Biochemist: The target is a translation elongation factor EFTs/EF1B dimerisation domain-containing protein from a marine sediment metagenome.

Target sequence: MITVANTKEFNEFTKDIAMQITASNPKFISREDVPTGIIEKEKEIFYAQVEKSGKPAPIIEKIVEGKLEKYFQTNCLKEQLFIKDNSKNINQLLLELITKLGENIVIKRFARFQLGEEI

Starting nanobody, numbered sequentially along the chain: QVQLQESGGGSVQAGGSLKLSCAASGRYFRTYSIGWFRQAPGQDREFVATINYLGSTDYADSVKGRFTISRDNAKNTGYLQMNSLKPEDTAVYYCAANLLGLRRSASDYDYWGQGTQVTVSS

The two are predicted to dock like this:
């Protein structure tokens, strides 16, 4: 990997992504990577929290959808707000880099370990 | 994750009624939206009706006013009440489930039943 990988902009991006992963501990790259079993379990929890609130069904729907949206924004790297510039998320940062370099760049996978974490 | 099983299909005269059931297995049925699709021979699957986890509904124009989708979360079951049936309603009817909401496209549904035949004779 010696072509795009040697640009200043790409090297800054990889350092920024490594820092983002360390600081914000995403569990997935994108929301499409989240297993259905996790989504249904989280949705059940969020619905259970508000189902007896007395609110109209459309309001409950918005609350549950909002909580799911926040789950994705917290746990999916591409959807996290960039810690160095909270005006954009990581996907926007990636798209800016792709536009600037004229190359398609993809985050394939990452690994993150903490002391005491089971592997 | 859910497994879906349709029932209640059969043969009926035009103008008659049938009620289809979609029995779901799985712990989290009430978080899913349920859809009904149908497929006549030589045709693509056609959207019929959908109901989200909170009971909001949407219908294809061709069945509006004649079909009613409903659900009973305590029984893990969705239903399609079909009234004023026409020969054009003859098809295999499929129930499907998604976690996204009210969707008309078959590609938005992750889980599918095996189908039940509905035949409406003139």
């Amino acid at each position: 990997m010696i072509t795009v990988a040697n640009t200043k902009e790409f090297n800054e991006f990889t350092k920024d992504i490594a820092m983002q992963i360390t600081a914000s501990n995403p569990k997935f790259i994108s929301r499409e990577d989240v297993p259905t079993g996790i989504i249904e379990k989280e949705k059940e929890i969020f619905y259970a929290q508000v189902e007896k609130s007395g609110k109209p069904a459309p309001i409950i729907e918005k609350i549950v959808e909002g909580k799911l949206e926040k789950y994705f924004q917290t746990n999916c790297l591409k959807e996290q707000l960039f810690i160095k510039d909270n005006s954009k998320n990581i996907n926007q940062l990636l798209l800016e880099l792709i536009t600037k370099l004229g190359e398609n760049i993809v985050i394939k996978r990452f690994a993150r370990f903490q002391l005491g974490e089971e592997i | 994750q859910v497994q879906l099983q349709e029932s209640g299909g059969g043969s009926v005269q035009a103008g008659g009624s049938l009620k289809l059931s979609c029995a779901a297995s799985g712990r989290y049925f009430r978080t899913y939206s349920i859809g009904w699709f149908r497929q006549a021979p030589g045709q693509d699957r056609e959207f019929v009706a959908t109901i989200n986890y909170l009971g909001s509904t949407d219908y294809a124009d061709s069945v509006k006013g004649r079909f009613t989708i409903s659900r009973d979360n305590a029984k893990n079951t969705g239903y399609l009440q079909m009234n004023s049936l026409k020969p054009e309603d003859t098809a295999v009817y499929y129930c499907a489930a998604n976690l996204l909401g009210l969707r008309r496209s078959a590609s938005d549904y992750d889980y599918w039943g095996q189908g039940t035949q509905v035949t409406v004779s003139s």

All structures and outcomes here are computed predictions, with no binding measurements behind them.

What does trial 1, T31->I/Y53->F/G101->S, do to the binder?

Structural biologist: Originally, T31 in CDR1 touches target K43 and E44, Y53 in CDR2 touches K43 and V64, and G101 in CDR3 has no steady partner. Predicted affinity increases, making this the reference for further mutations. I31 and F53 both reach target Y47, I31 adds E40, and S101 hydrogen-bonds to E61 and E65. Both packing and polar bonds may contribute.

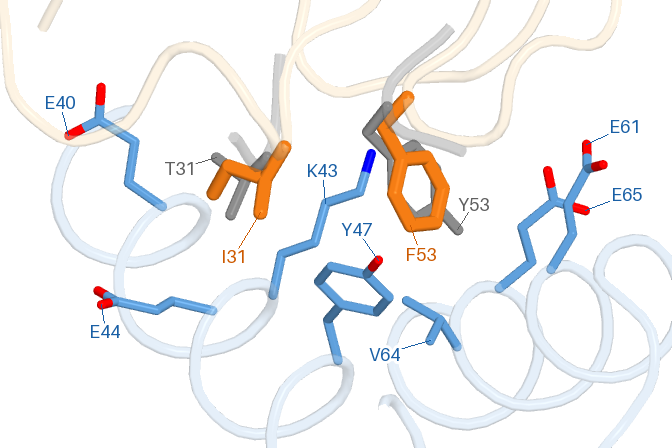
T31->I/Y53->F near target K43, Y47 and V64, with old side chains gray, new ones orange and target residues blue. These views use one predicted model apiece and draw its polar contacts as dashes; the discussion ignores those that don't recur across predictions.

Biochemist: And trial 2, N52->S?

Structural biologist: N52 hydrogen-bonds to target E61. The mutation is predicted to be helpful and joins the reference. Serine keeps that bond, and the binder's L54 backbone gains one to E61 while S101 loses its own. Perhaps the shorter side chain lets CDR2 settle closer.

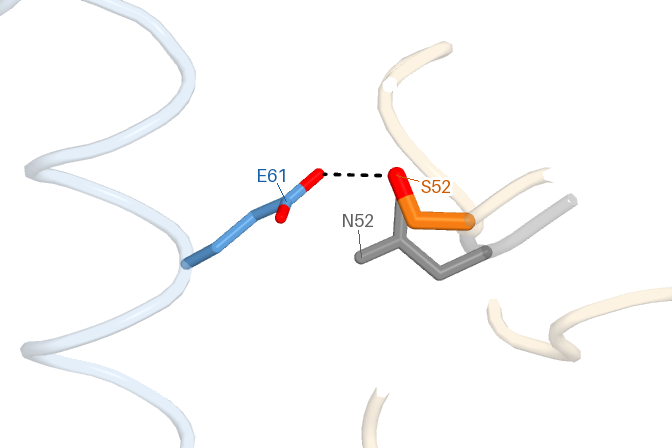
N52->S beside target E61.

Biochemist: What about trial 3, Y28->F/R30->S/I31->L/L99->F?

Structural biologist: Y28 lies against target E40 and E44, R30 grazes Y47 and E51, I31 meets E40 and K43, and L99 meets I39, E40 and K43. The set is predicted to be harmless but no improvement, so the reference stays. F28 loses target E44, while L31 picks it up and F99 adds packing against K43, so gains may offset losses.

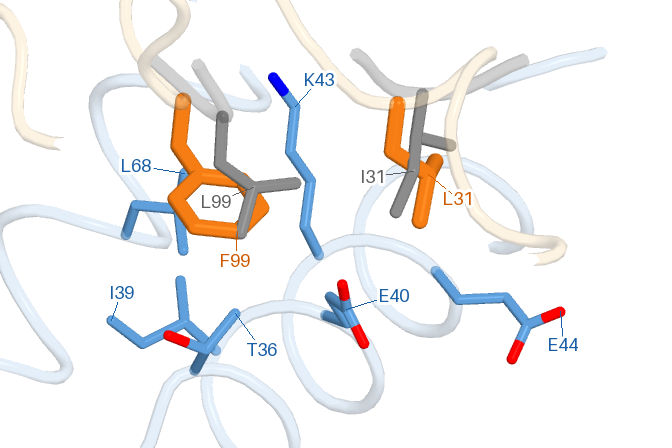
L99->F/I31->L near target I39, E40, K43 and E44.

Biochemist: Trial 4 is I31->D alone.

Structural biologist: I31 rests against target E40 and K43. With aspartate, the design is far less likely to bind, by the model, and has no reliable placement. A negative charge probably sits badly beside target E40 and E44.

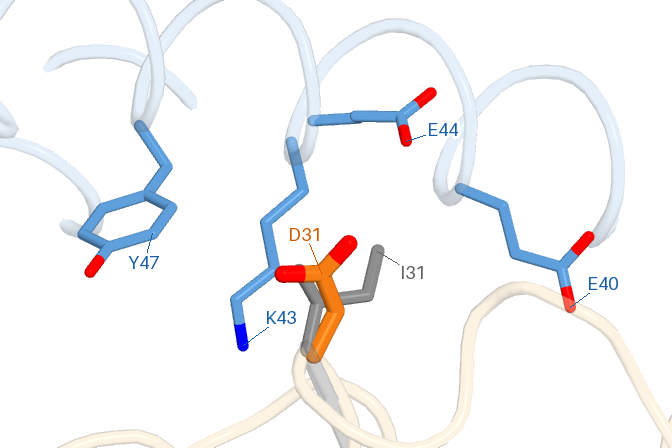
I31->D laid onto the reference pose, near target E40, K43, E44 and Y47.

Biochemist: How does trial 5, Y28->T/S52->N/L54->F/A106->P, fare?

Structural biologist: Y28 touches target E40 and E44, S52 bonds to E61, and L54 nestles among Y47, A57, I60 and E61; A106 has no steady contact. Predicted affinity decreases sharply. No trustworthy pose remains to explain why, though N52 reverses an earlier gain.

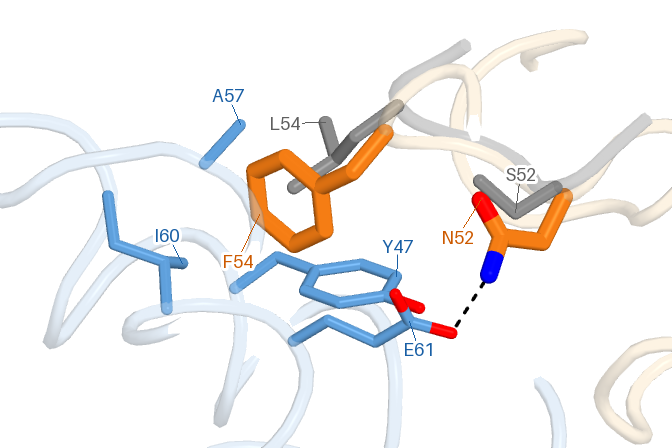
L54->F/S52->N near target Y47, A57, I60 and E61.

Biochemist: What happens with Y28->S in trial 6?

Structural biologist: The tyrosine covers target E40 and E44, and replacing it is predicted to be harmful. S28 holds no steady contact, and binder R27 switches its salt bridge from target E44 to E40. Serine probably offers too little packing surface.

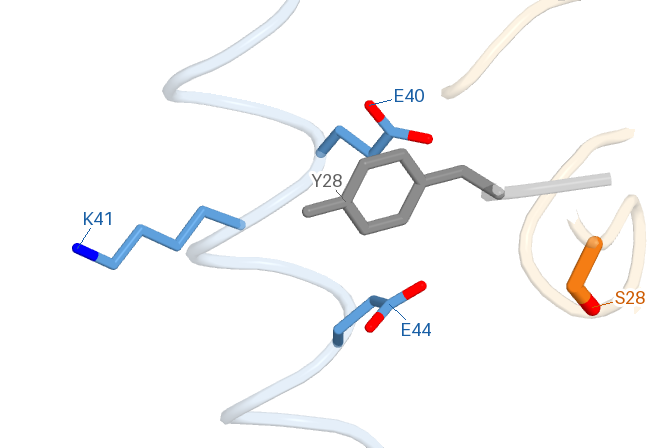
Y28->S beside target E40, K41 and E44.

Biochemist: And Y28->K in trial 7?

Structural biologist: This replaces the same ring against target E40 and E44. Predicted affinity decreases. K28 forms a salt bridge with E44 but leaves E40, and binder R27 loses its own bridge. The new charge pair seems merely to replace an existing one, at a cost in packing.

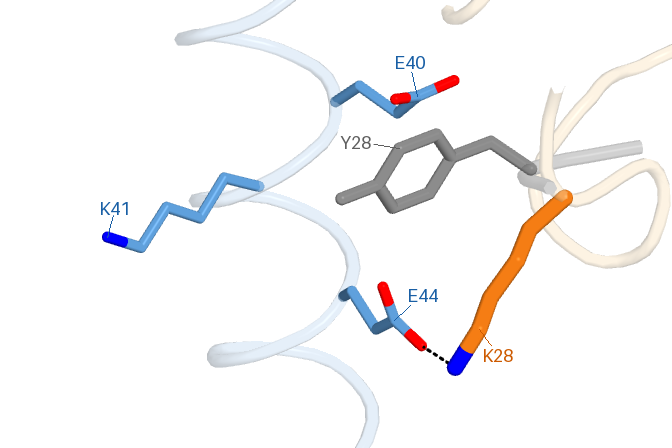
Y28->K beside target E40, K41 and E44.

Biochemist: Trial 8 combines Y28->L/I31->L/L99->M.

Structural biologist: All three old residues touch target E40, with Y28 also on E44, I31 on K43, and L99 on I39 and K43. This variant is less likely to bind, by the model. L28 keeps only E40, L31 shifts its packing to E44, and M99 adds packing against K43. Trial 3 looks similar without a penalty, so the contacts don't explain the drop.

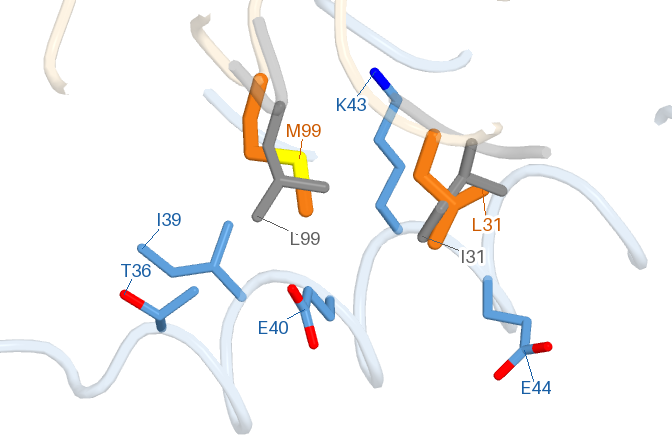
L99->M/I31->L near target I39, E40, K43 and E44.

Biochemist: What of trial 9, Y28->T/R30->H/L54->M/L100->F?

Structural biologist: Y28 touches target E40 and E44, R30 skims Y47 and E51, L54 contacts Y47, A57, I60 and E61, and L100 lacks a steady partner. The design is more likely to bind, by the model, and becomes the reference. T28 keeps the packing and adds a hydrogen bond to target E40, H30 rests on Y47, and M54 occupies leucine's patch. F100 reaches target I39 and F72, a plausible hydrophobic gain, although no mutation is isolated.

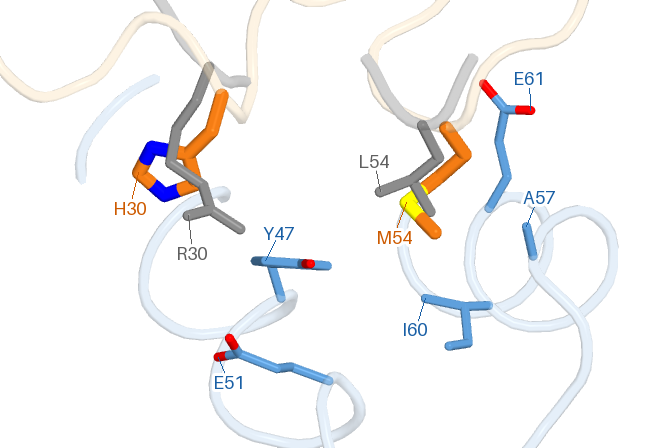
L54->M/R30->H near target Y47, E51, A57, I60 and E61.

Biochemist: Trial 10 brings T28->K/S52->Y/S101->H/Y111->L.

Structural biologist: T28 hydrogen-bonds to target E40, S52 to E61, and S101 to E61 and E65, while Y111 touches T36. The combination is predicted to be very harmful. Y52 bonds to target K43 and E65, but those original hydrogen bonds vanish and L111 leaves T36. Larger residues may fit poorly where small hydroxyl side chains meet the glutamates.

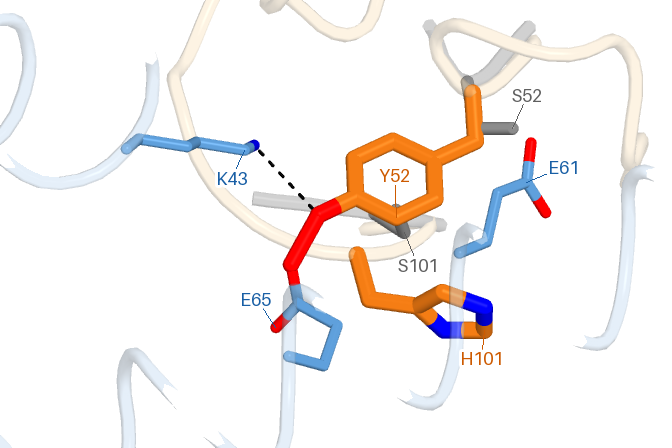
S52->Y/S101->H near target K43, E61 and E65.

Biochemist: And trial 11, I31->L/S56->R/F100->G?

Structural biologist: I31 contacts target E40, K43, E44 and Y47, S56 bonds to E61, and F100 covers I39 and F72. Predicted affinity decreases greatly, and the binder shifts. Its L31 now meets target R31 and E32, while R56 pairs with target E65 but approaches the like-charged K62. Losing the F100 ring may remove an anchor.

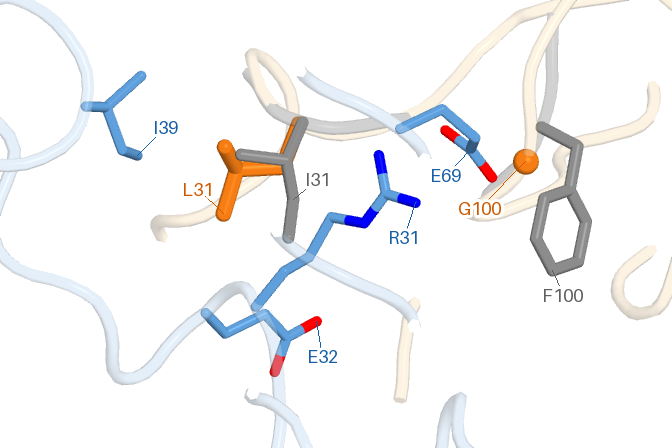
I31->L/F100->G near target R31, E32, I39 and E69, with the old binder laid onto the new pose.

Biochemist: What does trial 12, T28->A/Y32->F/S52->R/F100->R, give?

Structural biologist: T28 and Y32 hydrogen-bond to target E40 and S52 to E61, while F100 sits against I39 and F72. By the model, this design is much less likely to bind. Both hydroxyl bonds to E40 disappear, and R100 makes only glancing contacts. R52 forms salt bridges with target E61 and E65, apparently too little compensation.

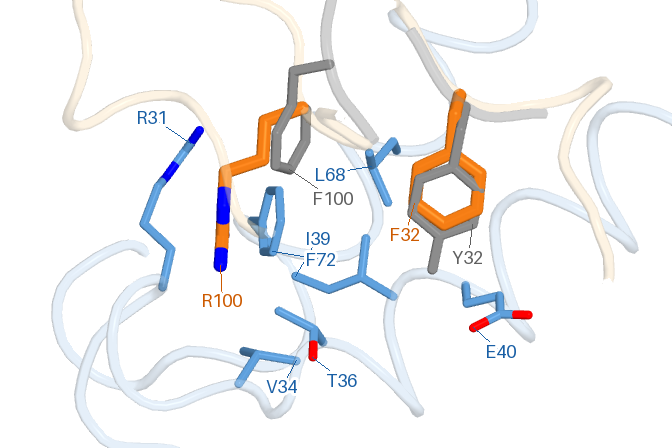
F100->R/Y32->F near target I39, E40 and F72.

Biochemist: Trial 13 is T28->Y/S52->N/F53->E.

Structural biologist: T28 bonds to target E40 and S52 to E61, and F53 lies among K43, Y47, E61 and V64. The set is predicted to be strongly harmful, leaving no dependable pose. Since Y28 and N52 occur in earlier references, I suspect E53, which puts a charge on a partly hydrophobic patch beside target E61.

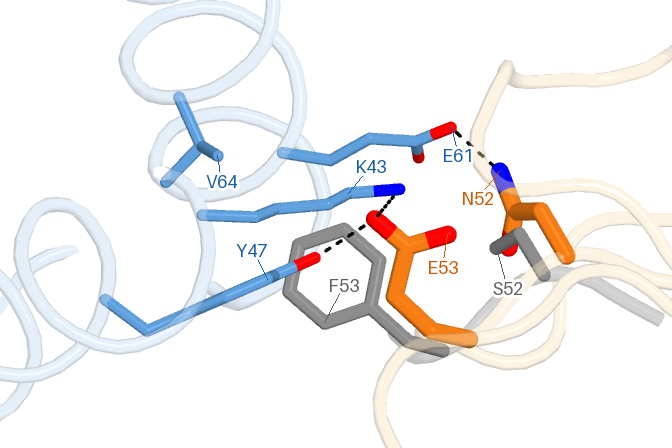
F53->E/S52->N near target K43, Y47, E61 and V64.

Biochemist: How about trial 14, T28->V/F100->G/D110->N/Y111->F?

Structural biologist: T28 meets target E40 and E44, F100 meets I39 and F72, and D110 and Y111 touch T36. Predicted affinity decreases steeply. The binder moves, G100 just brushes target E65, and the other three have no steady contacts. As in trial 11, glycine at 100 accompanies a shift, which suggests an anchoring role for the ring.

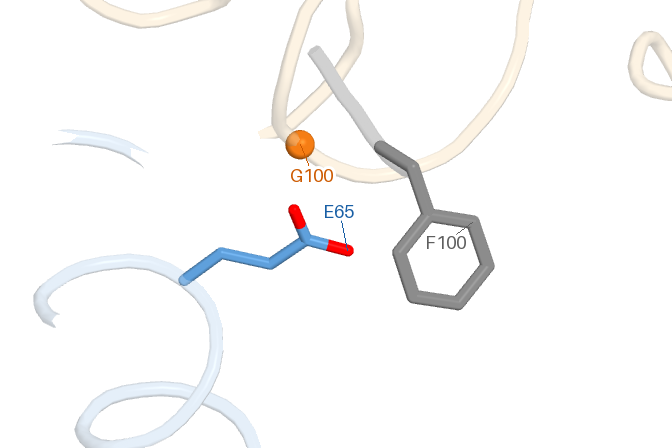
F100->G near target E65, with the old binder laid onto the new pose.

Biochemist: And N98->T in trial 15?

Structural biologist: N98, in CDR3, has no lasting contact with the target. The mutation is predicted to be harmless, with no gain, and is not kept. T98 finds no partner either, which probably explains it.

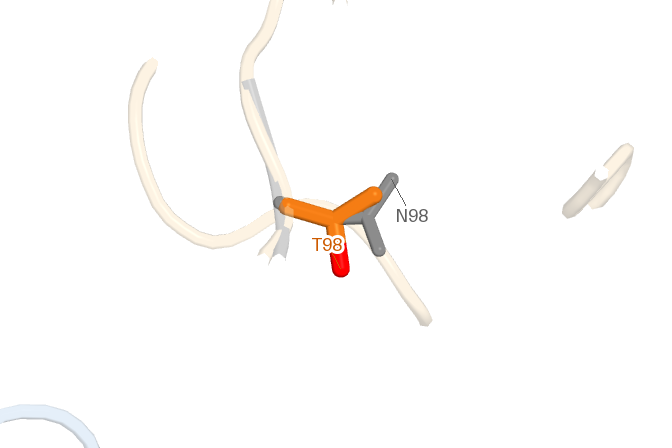
N98->T, with no target residue close enough to draw.

Biochemist: What happens in trial 16, Y32->H/L99->D/Y111->Q?

Structural biologist: Y32 bonds to target E40, L99 lies against I39, E40 and K43, and Y111 touches T36. The variant is far less likely to bind, by the model, and its placement is uncertain. Aspartate beside target I39 and E40 could trade packing for repulsion, though the other mutations may share the blame.

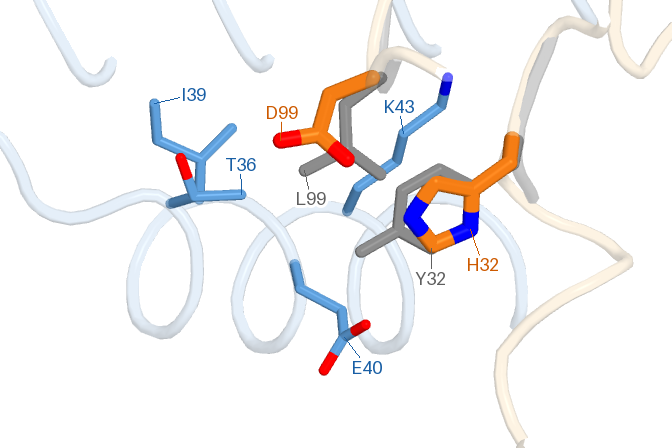
L99->D/Y32->H laid onto the reference pose, near target T36, I39, E40 and K43.

Biochemist: Which design comes out best overall?

Structural biologist: The one from trial 9, which carries Y28->T/R30->H/T31->I/N52->S/Y53->F/L54->M/L100->F/G101->S. By the model, it is far more likely to bind than the starting nanobody, and its interface is confidently predicted.

Final sequence: QVQLQESGGGSVQAGGSLKLSCAASGRTFHIYSIGWFRQAPGQDREFVATISFMGSTDYADSVKGRFTISRDNAKNTGYLQMNSLKPEDTAVYYCAANLFSLRRSASDYDYWGQGTQVTVSS

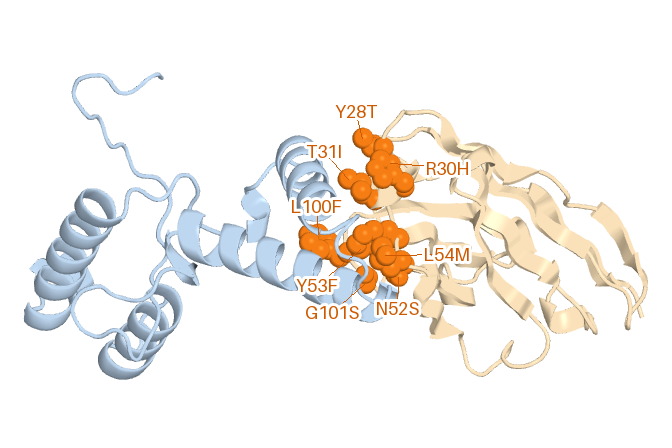
The whole final complex, with the target pale blue, the binder pale orange and side chains that differ from the start as orange spheres.

Biochemist: So what does this target want from a binder?

Structural biologist: The predictions favor hydrophobic side chains against its helices: binder I31, F53 and M54 around target Y47, L99 on target I39, and F100 on I39 and F72. They also favor hydroxyls facing its glutamates, with binder T28 and Y32 at target E40, and serines 52, 56 and 101 at E61, the last also reaching E65. Binder R27 pairs with target E44, and Y111 rests on T36. Among the gains, only S52 is isolated; the rest have support as groups.

The predictions argue against aspartate at binder position 31, and serine or lysine at 28. Less directly, they disfavor acids at 53 and 99, bulky residues at 52, and glycine or arginine at 100. A new salt bridge appears to be a poor trade for existing packing and hydrogen bonds.